Side-chain replacements in a minibinder for integration host factor subunit beta

The target is bacterial integration host factor subunit beta.

Target sequence: MTKADIVELIAEKTGFTAKDVKVVVEEFLDEIKDCLREDSHLEIRGFGTFKVKNHKARKARNPKTNEEVFVPSKKKAFFKVSRELNNALN

Starting binder sequence: DDEDEDAAVRFLTRVARRAFRRMRDEDGDGSDDDAIAERVARILGIVWYLLYVLLFDDDDADEEEAERIFRRALRPLGPPAVSAVDELFRSLRQ

Modelled complex:
Amino acid sequence: MTKADIVELIAEKTGFTAKDVKVVVEEFLDEIKDCLREDSHLEIRGFGTFKVKNHKARKARNPKTNEEVFVPSKKKAFFKVSRELNNALN
Amino acid sequence: DDEDEDAAVRFLTRVARRAFRRMRDEDGDGSDDDAIAERVARILGIVWYLLYVLLFDDDDADEEEAERIFRRALRPLGPPAVSAVDELFRSLRQ
């Protein structure tokens, strides 16, 4: 399911234009991103936590060719499910 | 617990304000601020409801808490936004 799919679903359910719905969805996602840039951490009550991890540059070996490859440093976002959500699933 | 609720309120208020400004800018000089505030409140309320309520599949889902947080978040956009929040959540409870 893509951002565009979500926008169209909400537009169908609400009767608002996809243009207006897209604005709200984009600002919601952008605010999450901005919080992660500032704090590397965002907690949404009852849902979970978004975090940013920094993965160091490293060398790895391609198991097919046995050649070394370089894996550059990067930041990676991840999501941790809250205890409340996890309990609801079990 | 009050601190977690305040964080959610601040997050939602920032989203609502950003969406409001962007919609107003796109509508131009003829824009109706009350109508824009109502649109933001309804659309963001659906997003918030889906995120908060539908992720809890059991009786522990706290729709009253979700409504309270969202209502608090939309107060800065004025009475038309708050009225839209109240109408939305009344409609969702049916």
């Amino acid at each position: 399911m893509t951002k565009a799919d979500i926008v169209e679903l909400i537009a169908e359910k609400t009767g608002f234009t996809a243009k207006d719905v897209k604005v709200v969805v984009e600002e919601f996602l952008d605010e999450i991103k901005d919080c992660l840039r500032e704090d590397s951490h965002l907690e949404i009550r009852g849902f979970g936590t978004f975090k940013v991890k920094n993965h160091k540059a490293r060398k790895a070996r391609n198991p097919k060719t046995n050649e070394e490859v370089f894996v550059p440093s990067k930041k990676k976002a991840f999501f941790k499910v809250s205890r409340e959500l996890n309990n609801a699933l079990n | 617990d009050d601190e977690d609720e305040d964080a959610a309120v601040r997050f939602l208020t920032r989203v609502a304000r950003r969406a409001f400004r962007r919609m107003r800018d796109e509508d131009g000089d003829g824009s109706d601020d009350d109508a824009i505030a109502e649109r933001v409140a309804r659309i963001l309320g659906i997003v918030w409801y889906l995120l908060y309520v539908l992720l809890f599949d059991d009786d522990d889902a706290d729709e009253e808490e979700a409504e309270r947080i969202f209502r608090r978040a939309l107060r800065p956009l004025g009475p038309p936004a708050v009225s839209a929040v109240d109408e939305l959540f009344r409609s969702l409870r049916q």

All structures and outcomes here are computed, with each verdict resting on a predicted interface score rather than an experiment.

The first variant of the binder is R22Y/L44F. Arg22, in helix 1, touches target Val23 and forms salt bridges with target Glu26 and Glu27, while Leu44, in helix 2, lies against target Val24 and Phe28. The variant is far inferior by the score, and its placement is uncertain. Tyrosine cannot supply the lost charge, which may matter beside these glutamates.

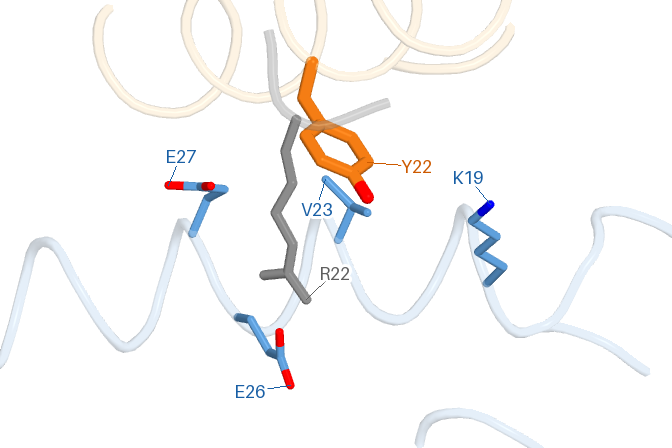
R22Y near target Val23, Glu26 and Glu27, with the old side chain gray, the new one orange and the target's residues blue. Each close-up shows one of several predicted models, with close polar atoms joined by dashes; a bond that most other predictions lack is treated as absent in the text.

Next comes D1S/E26Q/V47I. Asp1 grazes target Arg45, Glu26 meets target Lys19, and Val47 meets target Phe28. This variant is superior and becomes the current lead. Ser1 makes no lasting contact, Gln26 stays at Lys19, and Ile47 adds target Ile10. Its extra methyl group may fill hydrophobic space, although no replacement is tested alone.

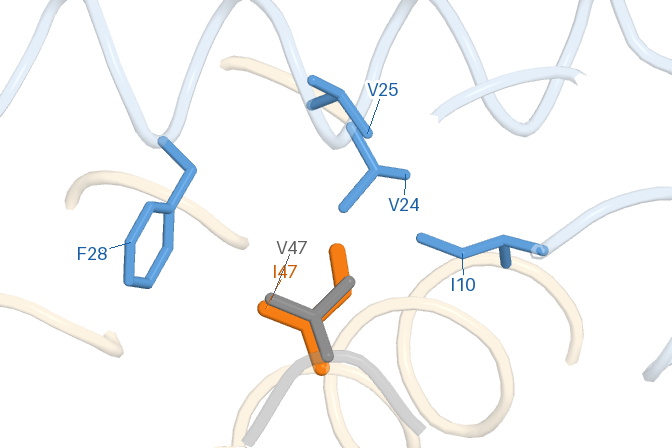
V47I beside target Ile10 and Phe28.

In R18A/A19W/Q26M, Arg18 is the helix 1 residue bridging to target Glu27, Glu31 and Asp34; Ala19 faces target Val24, and Gln26 target Lys19. The score falls far below the current lead's, with no reliable complex. Lost salt bridges and crowding by tryptophan are both plausible causes.

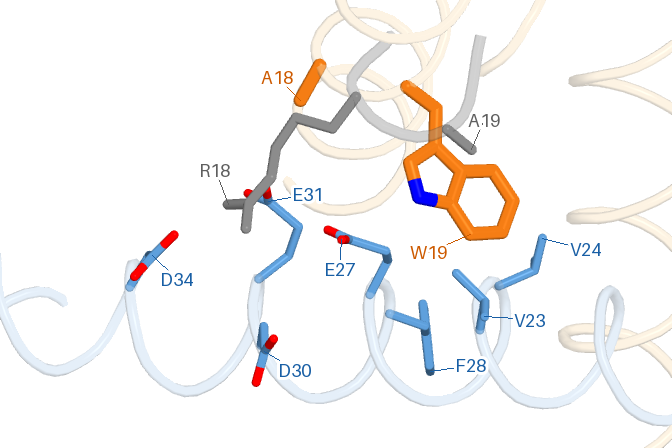
R18A/A19W near target Val24, Glu27, Glu31 and Asp34.

Q26N/F56Y shortens the amide at target Lys19 and adds a hydroxyl to a loop residue touching target Gly46, Glu84 and Leu85. The score is about level. Asn26 still reaches Lys19, while Tyr56 keeps only Gly46, suggesting that the ring's other contacts contribute little.

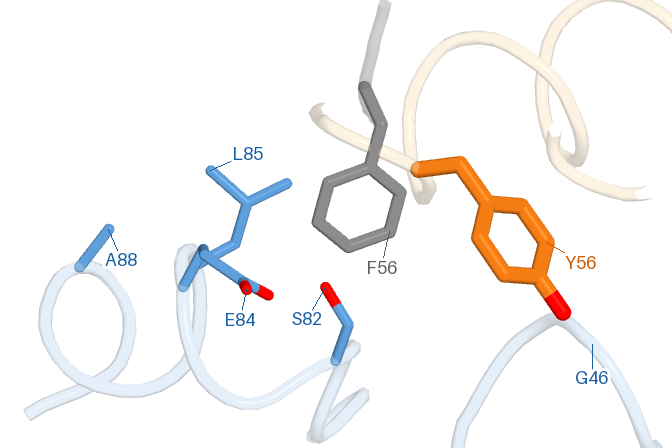
F56Y near target Gly46, Glu84 and Leu85.

A19G/R39Y/L44I/L55Y alters Ala19 and Leu44 at target Val24, Arg39 at target Phe16 and Asp20, and loop residue Leu55 at target Gly46 and Phe47. It proves far inferior, and the model cannot place it with confidence. Glycine and beta-branched isoleucine may weaken the helices, and tyrosine cannot keep the salt bridge from position 39 to Asp20.

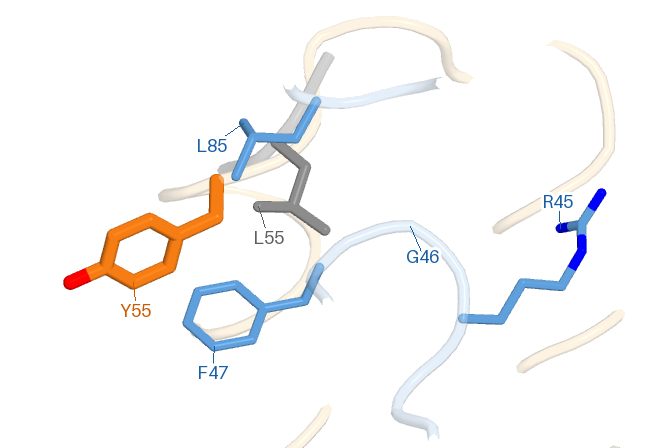
L55Y near target Gly46 and Phe47.

F11M/R14K changes helix 1, where Phe11 rests against target Phe28, Glu31, Ile32 and Leu42, and Arg14 pairs with Glu31. By the score, little changes. Met11 retains Phe28 and Glu31, and Lys14 preserves the salt bridge. Keeping hydrophobic character and charge apparently suffices here, despite some lost contacts.

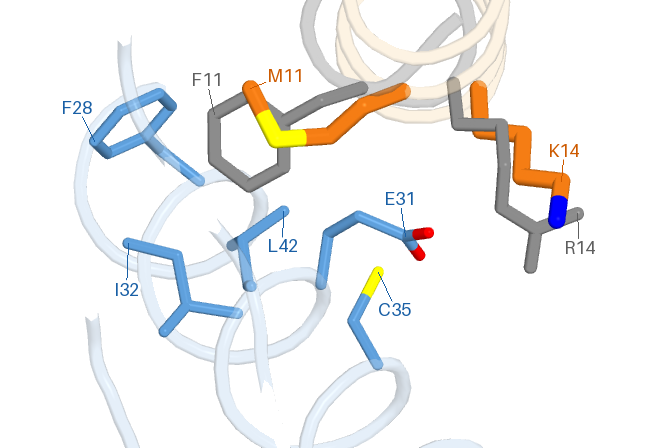
F11M/R14K beside target Phe28, Glu31, Ile32 and Leu42.

The next variant is D4Q/A19P/L51I/F56Y. Asp4 sits near the like-charged target Glu43, Ala19 touches target Val24, Leu51 target Phe28, and Phe56 the patch around target Glu84. The result is far inferior, even though Gln4 hydrogen bonds to Glu43 and Ile51 adds target Phe47. The contacts do not explain this. Pro19 is a reasonable suspect, since proline disrupts a helix's backbone hydrogen bonding.

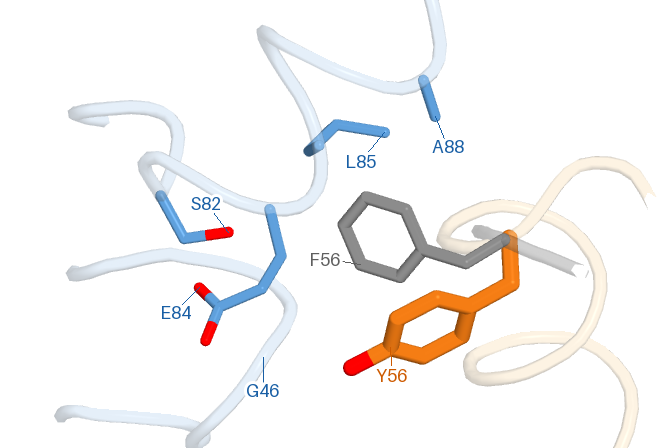
F56Y beside target Gly46, Glu84 and Leu85.

V15W/I43F enlarges Val15, which meets target Glu27, Phe28 and Glu31, and Ile43, which nestles among target Phe16, Asp20, Val21 and Val24. This pair scores as far inferior and yields no dependable pose. Such enclosed sites probably lack room for aromatic rings, though either replacement could be responsible.

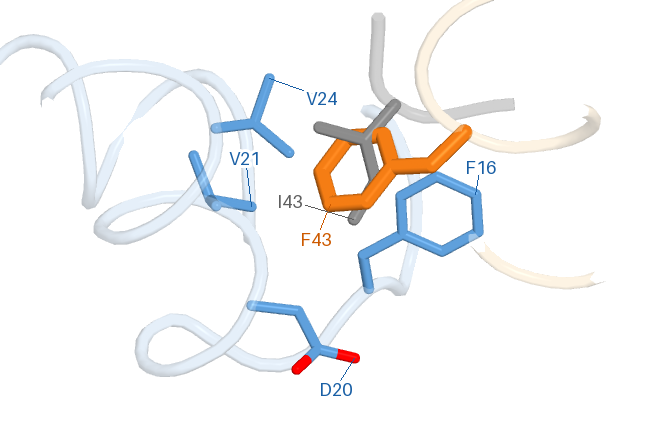
I43F among target Phe16, Asp20, Val21 and Val24.

F11M/I43W/L44R revisits Phe11 and Leu44, both against target Phe28, and Ile43 beside target Phe16. It is far inferior to the current lead, with the binder's position unresolved. F11M was tolerated earlier, so suspicion falls on the bulk of Trp43 or on Arg44 bringing charge to a hydrophobic surface.

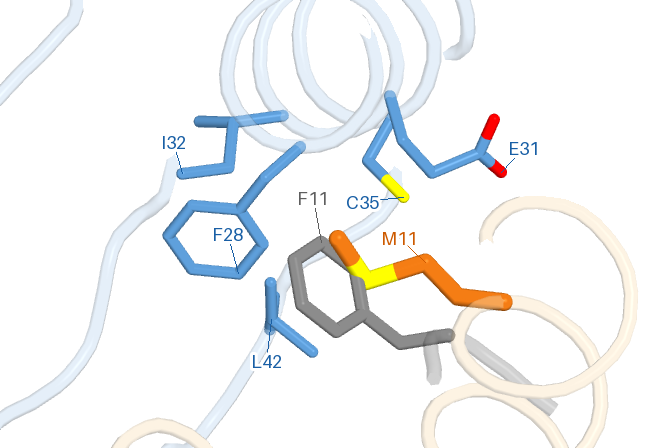
F11M near target Phe28, Glu31 and Ile32.

R18K/R22E/R39L replaces the arginines that pair with target Glu27, Glu31 and Asp34 (Arg18), Glu26 and Glu27 (Arg22), and Asp20 (Arg39). The score rates it inferior. Lys18 keeps its bridges to Glu31 and Asp34, but Glu22 puts negative charge near Glu27, and Leu39 touches Asp20 without pairing. A poorer charge match with this acidic face is the likely cause.

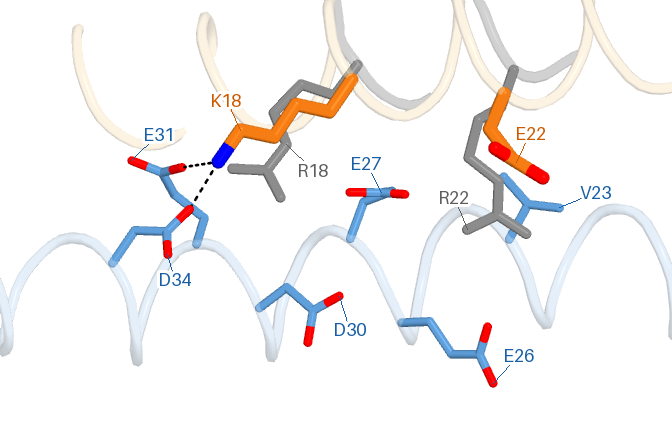
R18K/R22E facing target Glu26, Glu27, Glu31 and Asp34.

In A19V/L44W/L51R, the old residues cover target Val24 (Ala19 and Leu44) and Phe28 (Leu44 and Leu51). The variant comes out inferior. Val19 adds target Val23 and Glu27, Trp44 keeps leucine's partners, and Arg51 leaves Phe28 for target Ile44 and a hydrogen bond to the backbone of target Arg45. These additions may not offset crowding or lost hydrophobic packing.

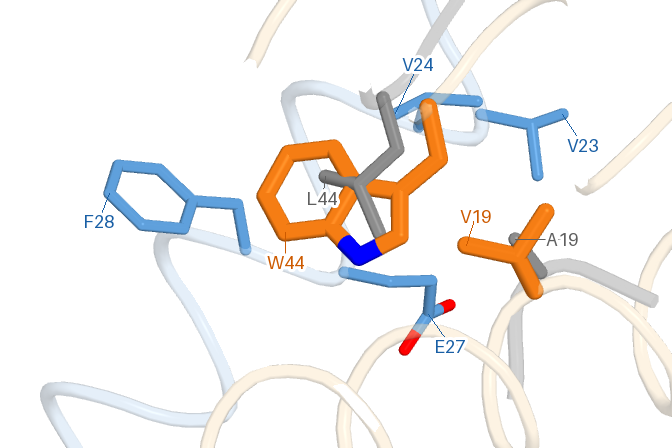
A19V/L44W against target Val23, Val24, Glu27 and Phe28.

A19V/R42Q/I47V involves Ala19 at target Val24, Arg42 at target Phe16, and Ile47 at target Ile10 and Phe28. Its score is inferior. Val19 again reaches further and Gln42 stays at Phe16, but Val47 only skims its neighbors. That fits a preference for isoleucine at 47, though Val19 may share the blame.

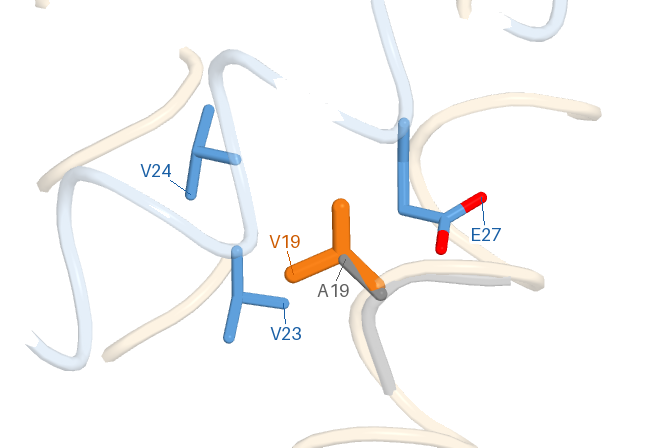
A19V near target Val23, Val24 and Glu27, with the old binder laid onto the new pose.

Y52T/F56R removes the rings of Tyr52, against target Arg45, and Phe56, against target Gly46, Glu84 and Leu85. Superior by the score, it takes over as the current lead. Thr52 makes only glancing contact, Arg56 lies along Glu84, and binder Trp48 gains target Ile44. A smaller residue at 52 may let helix 2 settle, and arginine may suit the nearby glutamate, although no salt bridge appears.

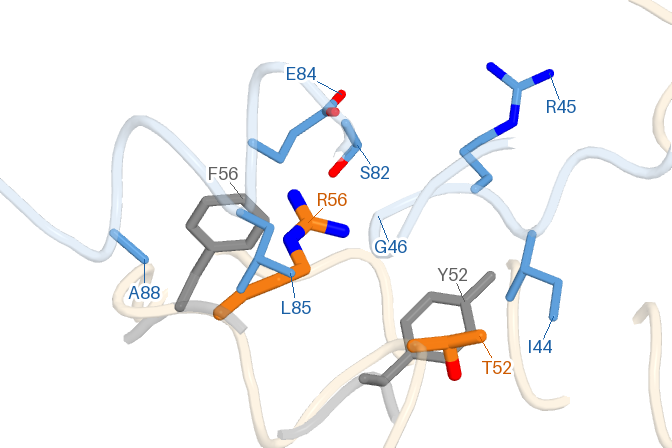
Y52T/F56R near target Ile44, Arg45 and Glu84.

In A7Q/M23L/D62S/S91R, only Met23 starts with steady contacts, at target Asp20 and Val23. The variant is superior, and all its replacements carry forward. Leu23 keeps those partners, while Ser62 and Arg91 remain off the interface. Gln7 touches target Leu42 and hydrogen bonds to the backbone of target His41, a plausible source of the gain because an amide pairs well with an exposed strand.

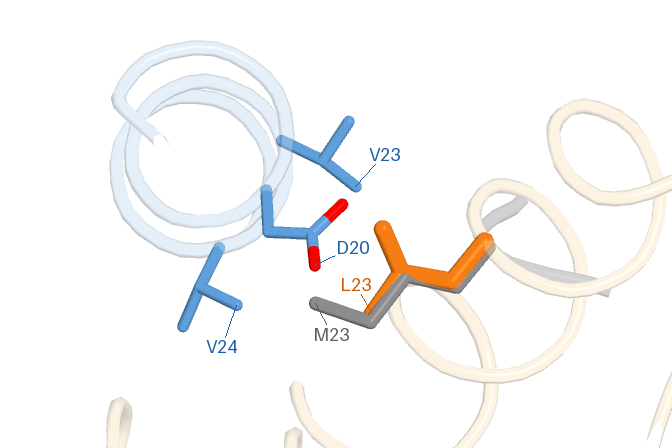
M23L beside target Asp20 and Val23.

Q7W/V15N/R18H/L51K changes that glutamine, Arg18 with its bridges to target Glu27, Glu31 and Asp34, and Val15 and Leu51, both touching target Phe28. The outcome is far inferior, without a trustworthy placement. Polar side chains probably suit Phe28 poorly, and histidine, being mostly neutral, is a weak substitute for arginine.

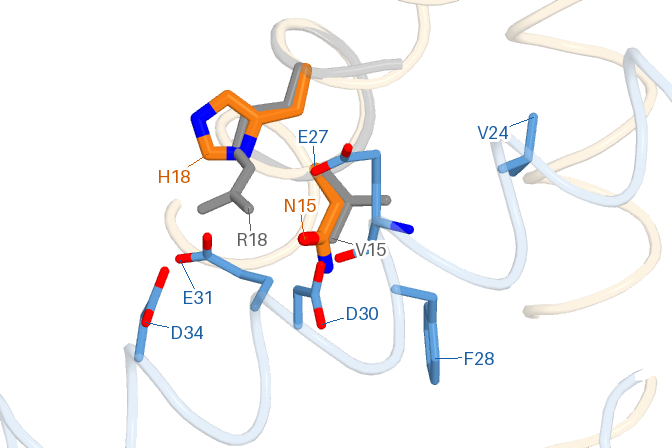
V15N/R18H near target Glu27, Phe28, Glu31 and Asp34, with the variant laid onto the earlier design's pose.

Now consider L50R/D59P/E65R. Leu50 and Asp59 have no consistent target partner, while Glu65, in helix 3, forms a salt bridge with target Arg45. This variant scores as superior and becomes the current lead. Pro59 stays clear of the target, Arg50 approaches target Lys13, and Arg65 lies against Arg45. With like charges now close together, the contacts do not explain the gain.

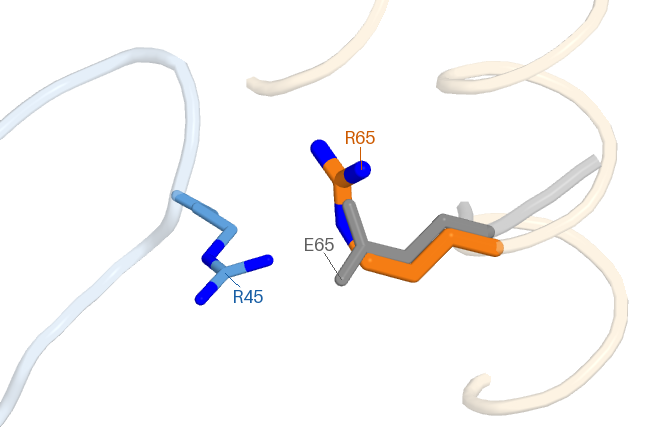
E65R beside target Arg45.

S31D/L88I changes a loop residue and a helix 4 residue, neither in steady contact with the target. The score is essentially unchanged. Both new side chains also stay off the interface, which probably accounts for the tolerance.

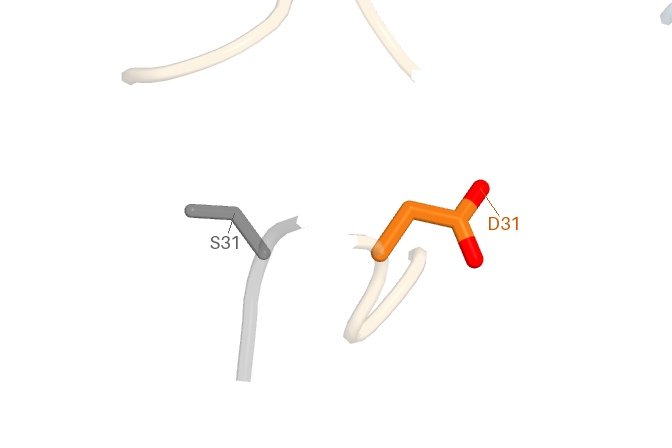
S31D, with the old binder laid onto the new pose and no target residue close enough to draw.

F11D/I43L/T52H replaces Phe11 in the patch of target Phe28, Ile32 and Leu42, Ile43 between target Phe16 and Val24, and Thr52, which brushes target Arg45. By the score it is far inferior. Leu43 keeps isoleucine's partners and His52 remains peripheral, but Asp11 loses Phe28 and Ile32 and sits near the like-charged target Glu31. Binder Gln7 also loses its hydrogen bond. Since methionine was tolerated at 11, the charge is the likeliest culprit.

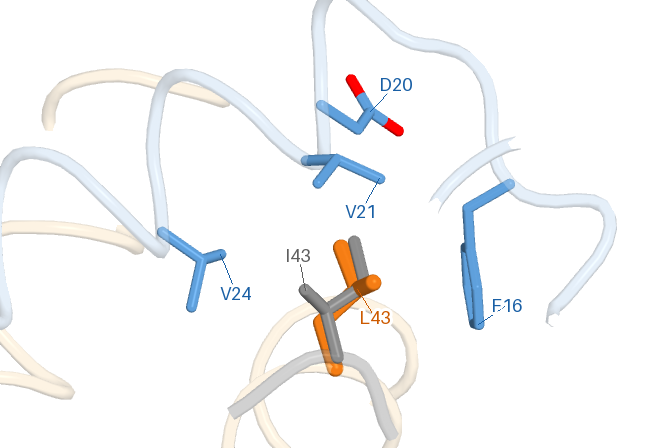
I43L among target Phe16, Asp20, Val21 and Val24.

In D34E/L54E/L55G, Asp34 and Leu54 have no steady partners, and Leu55 touches target Leu85. The score stays about level, so the current lead stands. The glutamates make no lasting contact, Gly55 grazes target Ala88, and binder Arg56 gains a hydrogen bond to the backbone of target Gly46. This loop seems forgiving.

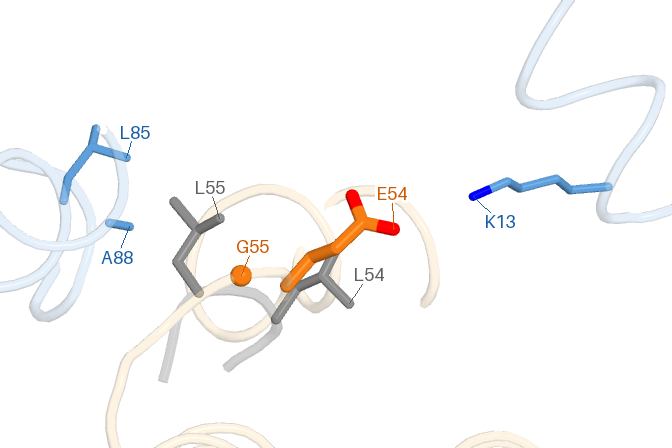
L54E/L55G near target Lys13, Leu85 and Ala88.

The best design overall combines D1S/E26Q/V47I, Y52T/F56R, A7Q/M23L/D62S/S91R and L50R/D59P/E65R. It is far superior to the start by the score, and its interface is predicted with confidence.

Final binder sequence: SDEDEDQAVRFLTRVARRAFRRLRDQDGDGSDDDAIAERVARILGIIWYRLTVLLRDDPDASEERAERIFRRALRPLGPPAVSAVDELFRRLRQ

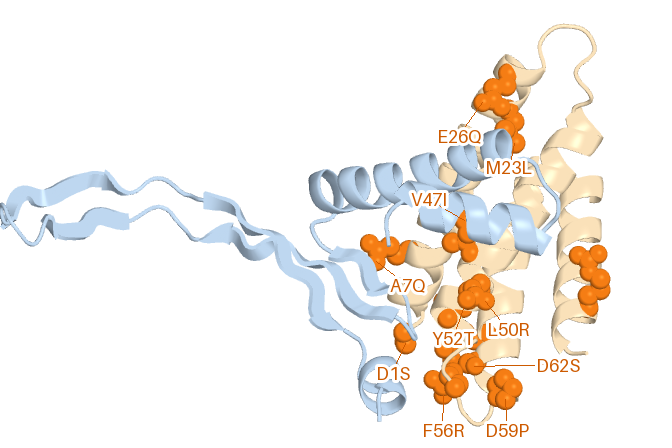
The final complex, with the target pale blue, the binder pale orange and side chains that differ from the start as orange spheres.

For this target, the predictions favor a snug hydrophobic face on binder helices 1 and 2, covering target Ile10, Phe16, Val24 and Phe28. That means phenylalanine or methionine at 11, valine at 15, alanine at 19, isoleucine at 43 and 47, and leucine at 44 and 51. They also favor positive side chains at binder positions 14, 18, 22 and 39, facing target Glu31, Asp34, Glu27, Glu26 and Asp20. Glutamine at 7 offers a hydrogen bond to the target strand, while the loop at 54 to 56 accepts varied chemistry.

The predictions argue against adding bulky rings or charges to the hydrophobic face, putting proline or glycine at 19, and removing or reversing the charges that face the acidic residues. Because the replacements always came in groups, these preferences are inferences from recurring patterns rather than isolated effects.